Scientist: The target is an acyl carrier protein from Lactobacillales: MQSIKEMIIELLGNDLAIIEEDIEFDTDLTIYGLDSLNVILLIINIEKKYNITFMDENLSLENFSTIRNIFRIIEGELNNDLLH

The starting antibody Fv, numbered sequentially along each chain, is: VH: EVQLVQSGAEVKKPGASVKVSCKASGYNFTILTMYWVRQAPGQGLEWIGEIFILENVANFNEKFKSRATLTVDTSTSTAYLELSSLRSEDTAVYYCARPYNEDYWGQGTLVTVSS VL: DIQMTQSPSSLSASVGDRVTITCKASQNVANWLAWFQQKPGKAPKGLIYSAKTLQSGVPSRFSGSGSGTDFTLTISSLQPEDFATYYCQQYFKMPDTFGQGTKVEIK

The predicted pose of the binder on its target:
């Protein structure tokens, strides 16, 4: 399965020469071109990878602006699924 | 019931290594990050690092990055902190903990480093 | 690293008093701040996360406020079981950092 970091590099790297060592886990991805439009593609790919559907209130650009935040929101969704 | 049960107290000499275990039960171990925090005697709390178990990714406080290793064994629901090249300043209670929004802490493991 | 500075370092108060503890971050941490209680010989216990959100099972006399760099933990009516040391923690930027603690003593 493709890692979250690989998805981000593929999503953003088409227009920029981004390499793996440019991106740390708390790097602000909006500096590398993540925006309100292309974050939707990232969200879709994450939902497919983990077989989840994010709640509407969790679909903010801020929640997806770093790899660390992405991990946090995935955890929250998966943990909520287990509770019901 | 959520439980995080840590291994027992350890006494080590300078230059040795220690491996602290944290056995989890009562929740899905693989989906929540595990934090590691320490507290020296009479002192405050210091974040060591975290492991995002789903992706097997560890992040460290730079202070510990060269000496610390975080691993998990998903078959036993156990997380491990290994700290090498121990010094007397590493004497502390070491805690495993779940993230801030799912707060739960292990009972702590005292590691004493003395010559 | 983001430094977290708590005030006061210690205080004494009577049962029923309103107690306020402050935490100041050296740079913006948005609302990514937690408060913990620790009693002697025990592990810390989370009270508040996201600056203002009360942990499940925590009494409603505890509340959090603030954002950015200035944060406050308030105990509206101090109880005997609230004798403890209180810590703030930012988890906005690695490394996560804690305040130095505030010891609350019951007079």
């Amino acid at each position: 399965m493709q890692s979250i970091k690989e998805m981000i590099i593929e999503l953003l790297g088409n227009d920029l020469a981004i390499i793996e060592e440019d991106i740390e886990f708390d790097t602000d991805l909006t500096i590398y071109g993540l925006d309100s439009l292309n974050v939707i593609l990232l969200i879709i790919n994450i939902e497919k990878k983990y077989n989840i559907t994010f709640m509407d209130e969790n679909l903010s650009l801020e929640n997806f602006s770093t790899i660390r935040n992405i991990f946090r929101i995935i955890e929250g969704e998966l943990n909520n699924d287990l509770l019901h | 019931e959520v439980q995080l049960v840590q291994s027992g107290a350890e006494v080590k000499k300078p230059g040795a290594s220690v491996k602290v275990s944290c056995k989890a039960s009562g929740y899905n171990f693989t989906i929540l990050t595990m934090y590691w925090v320490r507290q020296a005697p009479g002192q405050g709390l210091e974040w060591i690092g975290e492991i995002f178990i789903l992706e097997n990714v560890a992040n460290f406080n730079e202070k510990f990055k060269s000496r610390a290793t975080l691993t998990v064994d998903t078959s036993t629901s156990t997380a491990y902190l290994e700290l090498s090249s121990l010094r007397s300043e590493d004497t502390a209670v070491y805690y495993c903990a779940r993230p801030y929004n799912e707060d739960y802490w292990g009972q702590g493991t005292l590691v004493t480093v003395s010559s | 690293d983001i430094q977290m500075t708590q005030s006061p370092s210690s205080l004494s108060a009577s049962v029923g008093d309103r107690v306020t503890i402050t935490c100041k971050a050296s740079q913006n941490v948005a609302n990514w701040l937690a408060w913990f209680q620790q009693k002697p010989g025990k592990a810390p216990k989370g009270l508040i996360y996201s600056a203002k959100t009360l942990q499940s099972g925590v009494p409603s006399r505890f509340s959090g406020s603030g954002s950015g760099t200035d944060f406050t933990l308030t105990i509206s009516s101090l109880q005997p079981e609230d004798f403890a040391t209180y810590y703030c923690q930012q988890y906005f930027k690695m490394p996560d950092t804690f305040g130095q603690g505030t010891k609350v003593e019951i007079k």

Colleague: All structures and binding effects here are predicted by a model, and none is a laboratory measurement.

Scientist: What does VH Y100F do in CDR-H3?

Colleague: Predicted affinity is unchanged. The tyrosine only grazes target R72, while phenylalanine rests against it. Elsewhere, a few contacts form and others break, including the hydrogen bond from VH E102 to target N79. The hydroxyl seems dispensable, and the starting design remains the incumbent.

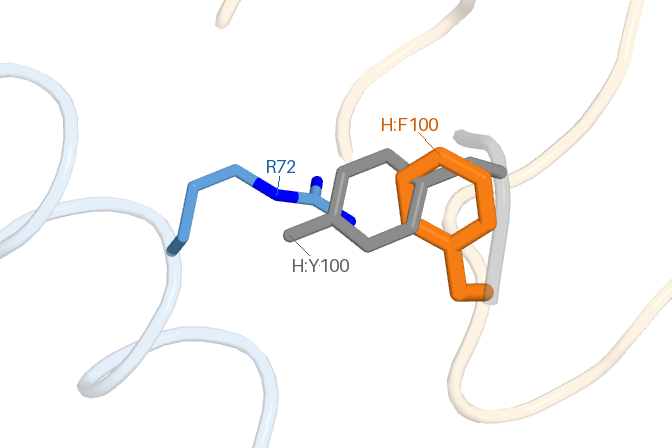
VH Y100F beside target R72, with the old side chain in gray, the new one in orange and the target in blue. Each close-up shows one of several predicted models, with close polar atoms joined by dashes; the text goes by what most predictions agree on, which may be fewer bonds.

Scientist: And reversing a charge in that loop, with VH E102K?

Colleague: That variant scores below the incumbent. Glutamate hydrogen-bonds to target N79, whereas lysine only brushes N79 and L83. The previous variant loses that bond at no cost, so the positive charge may matter too, perhaps because target R72 is near this loop. E102 stays.

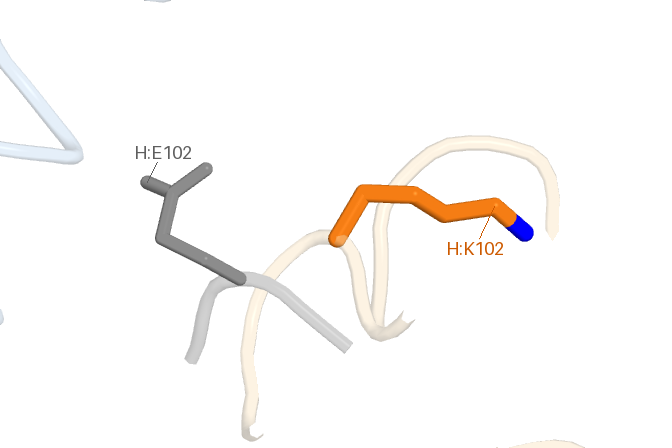
VH E102K, with the old binder laid onto the new pose and no target residue close enough to draw.

Scientist: What about VL M94H, in CDR-L3?

Colleague: It is far less likely to bind, by the model. Methionine lies against target D26 and R68, and its backbone hydrogen-bonds to D26. Histidine still touches D26 but loses both the bond and the R68 contact. A compact polar ring may be a poor fit along the arginine's hydrocarbon stem, and the swap is dropped.

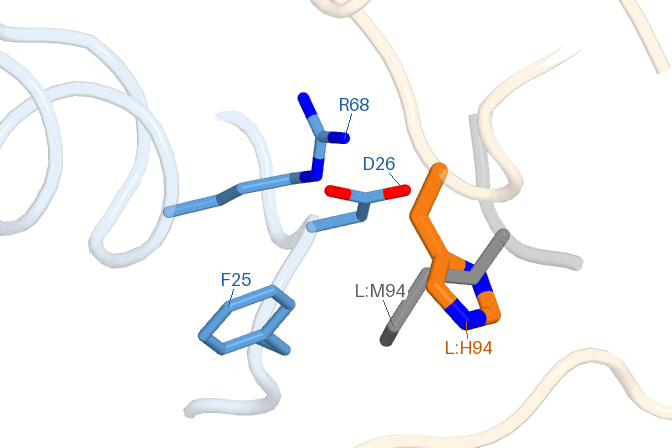
VL M94H with target F25, D26 and R68.

Scientist: How does histidine fare in CDR-H2, as VH N59H?

Colleague: It scores level with the incumbent. Asparagine and histidine both lean on target F25, and nothing else shifts. The ring apparently adds little to that contact, so N59 stays.

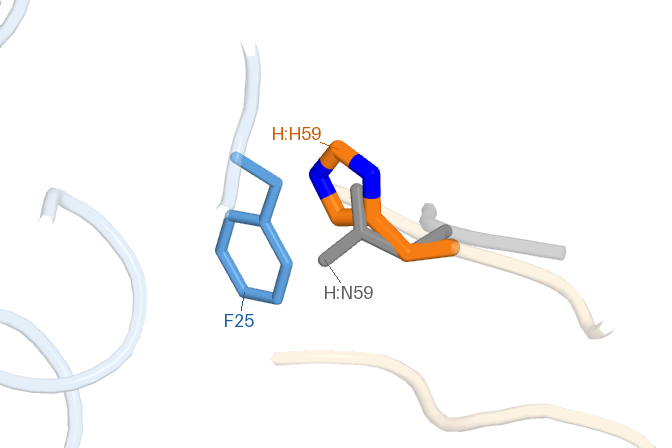
VH N59H beside target F25.

Scientist: Suppose CDR-H1 takes an acid, with VH L32E.

Colleague: Predicted affinity is about the same. Leucine sits against target E75 and N79, while glutamate hardly reaches either. One might expect a penalty for lost packing and an acid near E75, but this contact may contribute little, or small gains elsewhere may offset it. The incumbent stands.

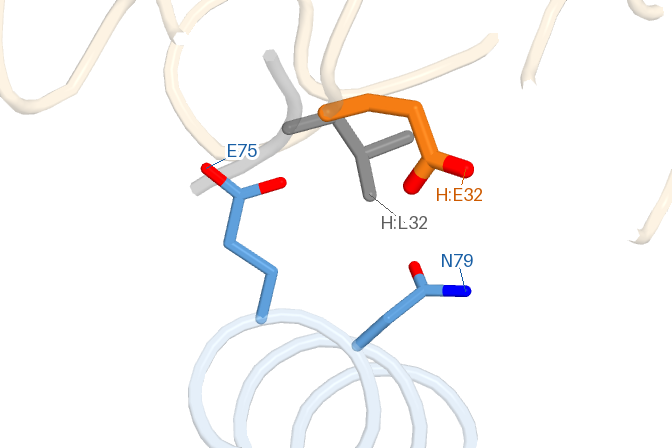
VH L32E with target E75 and N79.

Scientist: Back in CDR-L3, what happens with VL M94V?

Colleague: The model finds it about as likely to bind as the incumbent. Valine preserves the backbone hydrogen bond to target D26 and the packing against D26 and R68. A short nonpolar side chain seems able to do methionine's job, though it gives no reason to switch.

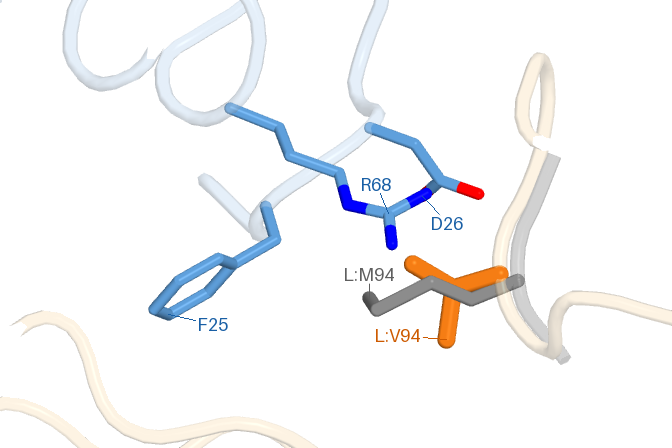
VL M94V with target F25, D26 and R68.

Scientist: And a larger side chain in CDR-H2, VH L54Y?

Colleague: It makes no real difference to predicted affinity. Tyrosine covers target Y50 and L78, as leucine does. Next door, VH E55 loses its links to target K49 and Y50, while VL D96 gains a salt bridge to target R72. The hydrophobic patch seems to accept either residue, and L54 is retained.

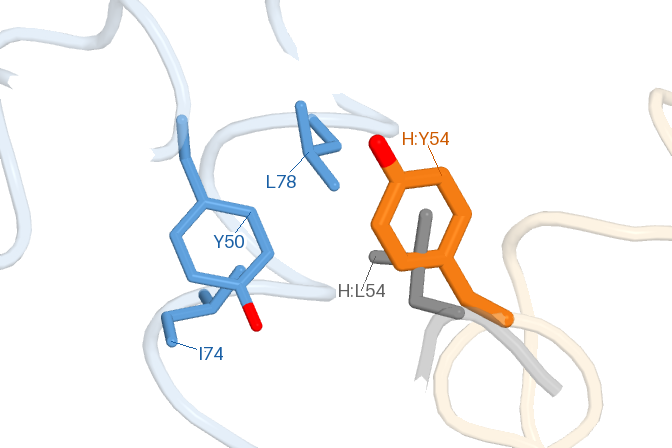
VH L54Y with target Y50, I74 and L78.

Scientist: What comes of VH T33S, in CDR-H1?

Colleague: Predicted affinity is higher. Both residues hydrogen-bond to target E75 through backbone and side chain, so the differences lie elsewhere. Target R72 gains a salt bridge with VH E50 and packing from VH F52 and Y100, while VH L54 and E55 lose their hold around target K49 and Y50.

Removing the methyl group may let the loops settle around R72. Similar contacts appear in variants that gain nothing, though, so that explanation is tentative. The S33 variant becomes the incumbent.

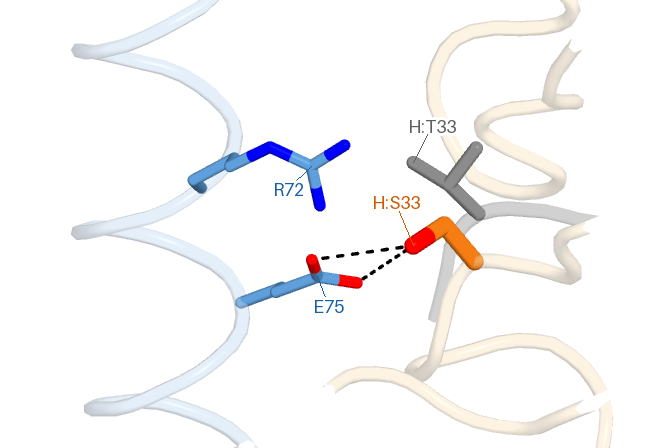
VH T33S with target R72 and E75.

Scientist: With S33 in place, what does VL M94Y do?

Colleague: This variant scores above the incumbent. In the S33 design, methionine touches target D26 and R68 but lacks the backbone hydrogen bond to D26. Tyrosine keeps both contacts, restores the bond and also reaches target F25. Elsewhere, VH L54 gains contact with target Y50 and F71, while some packing at N79 and R72 is lost.

The larger ring plausibly spans F25 and the stem of R68, which histidine fails to do in the starting design. Y94 is carried forward with S33.

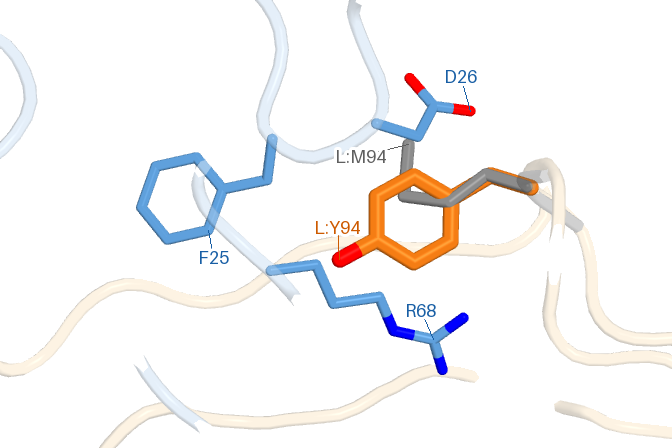
VL M94Y with target F25, D26 and R68, the old binder laid onto the new pose.

Scientist: What about adding a hydroxyl in CDR-H2, with VH F52Y?

Colleague: Predicted affinity holds steady. Phenylalanine nestles against target F25, R68 and F71. Tyrosine keeps F25 and F71, touches R72 and hydrogen-bonds to both arginines, while VH N59 slips off F25. The new bonds may only repay the cost of taking those polar groups out of water. F52 stays.

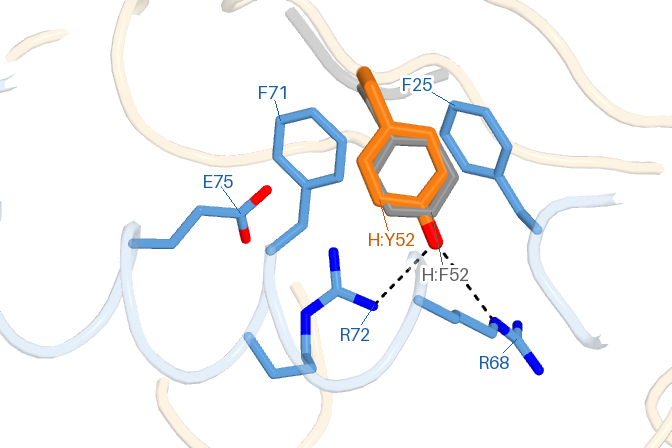
VH F52Y with target F25, R68, F71, R72 and E75.

Scientist: How does VH E102P turn out in CDR-H3?

Colleague: It scores far below the incumbent. Proline cannot make glutamate's hydrogen bond to target N79 and scarcely meets that residue. VH Y100 also leaves target R72, and VH E55 leaves target S3 and I4. Proline's rigid backbone may reshape the loop, and like lysine it removes a negative charge that may suit this site. Glutamate is kept.

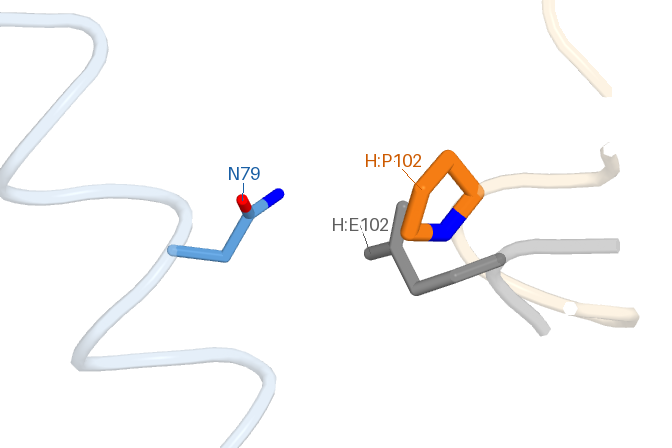
VH E102P beside target N79.

Scientist: And VH N59R, in CDR-H2?

Colleague: By the model, it is neither more nor less likely to bind. Arginine keeps asparagine's contact with target F25 but brings a positive charge close to target K5. Any repulsion seems mild, perhaps because water screens it. The incumbent is unchanged.

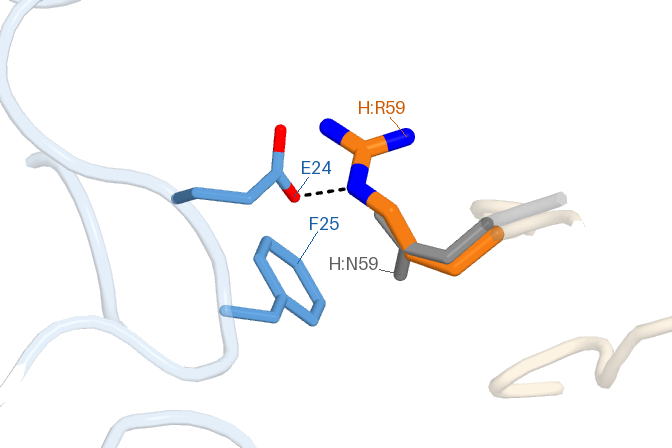
VH N59R with target E24 and F25.

Scientist: What does VH N28T do in CDR-H1?

Colleague: The two designs score alike. Threonine touches target L82 just as asparagine does, with no other change. Either small polar residue seems adequate at this edge of the interface, so N28 stays.

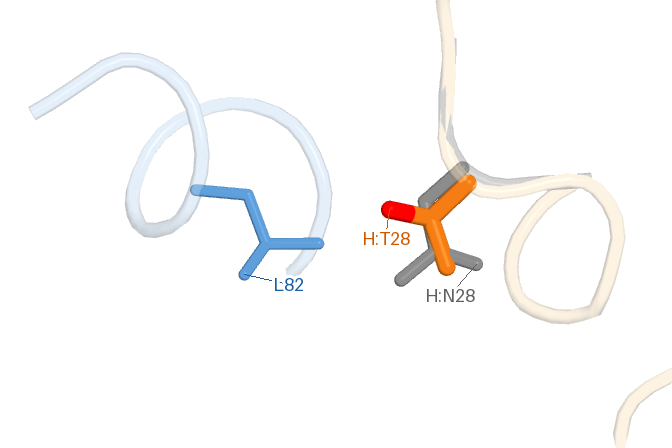
VH N28T beside target L82.

Scientist: Does a bigger ring in CDR-H3 change anything, with VH Y100W?

Colleague: Predicted affinity stays about where it is. In the incumbent, tyrosine already lies against target R72, and tryptophan does the same without finding another partner. Aromatic faces pair well with arginine, but ring size seems unimportant here. Y100 remains.

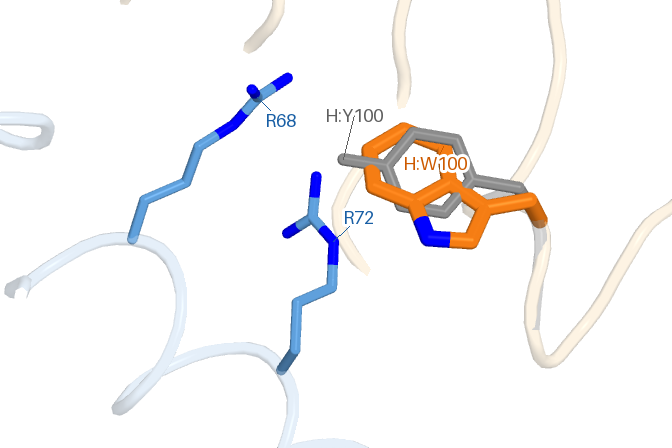
VH Y100W with target R68 and R72.

Scientist: And VH L32I, in CDR-H1?

Colleague: It scores on a par with the incumbent. Leucine touches target E75 and N79, while isoleucine keeps only N79. As with glutamate here, reduced packing has no evident cost, which suggests a tolerant position. The swap is not kept.

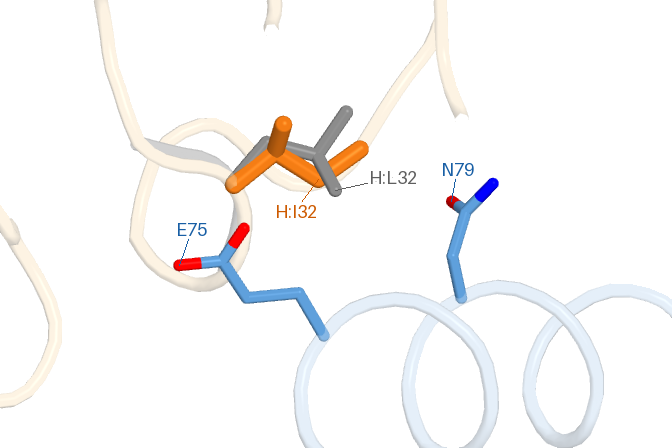
VH L32I with target E75 and N79.

Scientist: Which design comes out best overall?

Colleague: The one carrying VH T33S and VL M94Y. Its predicted affinity is far higher than the starting design's, and the model is confident in its interface. Its sequence is: VH: EVQLVQSGAEVKKPGASVKVSCKASGYNFTILSMYWVRQAPGQGLEWIGEIFILENVANFNEKFKSRATLTVDTSTSTAYLELSSLRSEDTAVYYCARPYNEDYWGQGTLVTVSS VL: DIQMTQSPSSLSASVGDRVTITCKASQNVANWLAWFQQKPGKAPKGLIYSAKTLQSGVPSRFSGSGSGTDFTLTISSLQPEDFATYYCQQYFKYPDTFGQGTKVEIK

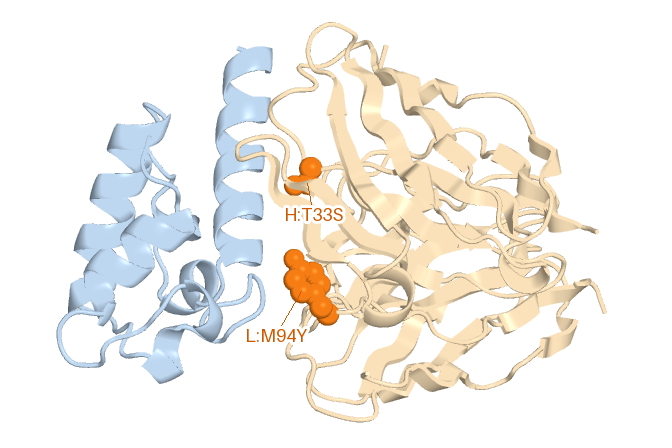
The final complex, with the target in pale blue, the binder in pale orange and the side chains that differ from the start as orange spheres.

Scientist: So what does this target want from a binder?

Colleague: The predictions favor covering its helical stretch from R68 to L82, along with the loop residues F25 and D26. At VL 94 they favor tyrosine, which reaches target F25, D26 and R68. At VH 33 they favor serine over threonine, hydrogen-bonded to target E75.

In the best model, the acids VH E50 and VL D96 pair with target R68, and VH I31 and L54 supply hydrophobic cover around target L78, though the acids and I31 are never varied. Aromatic rings at VH 52 and 100 meet target F71 and R72 respectively, and VH E102 hydrogen-bonds to target N79.

VH 28, 32, 54 and 59 accept the swaps tried without predicted gain, as do the rings at VH 52 and 100. The predictions argue against histidine at VL 94, and against replacing the glutamate at VH 102 with lysine or proline.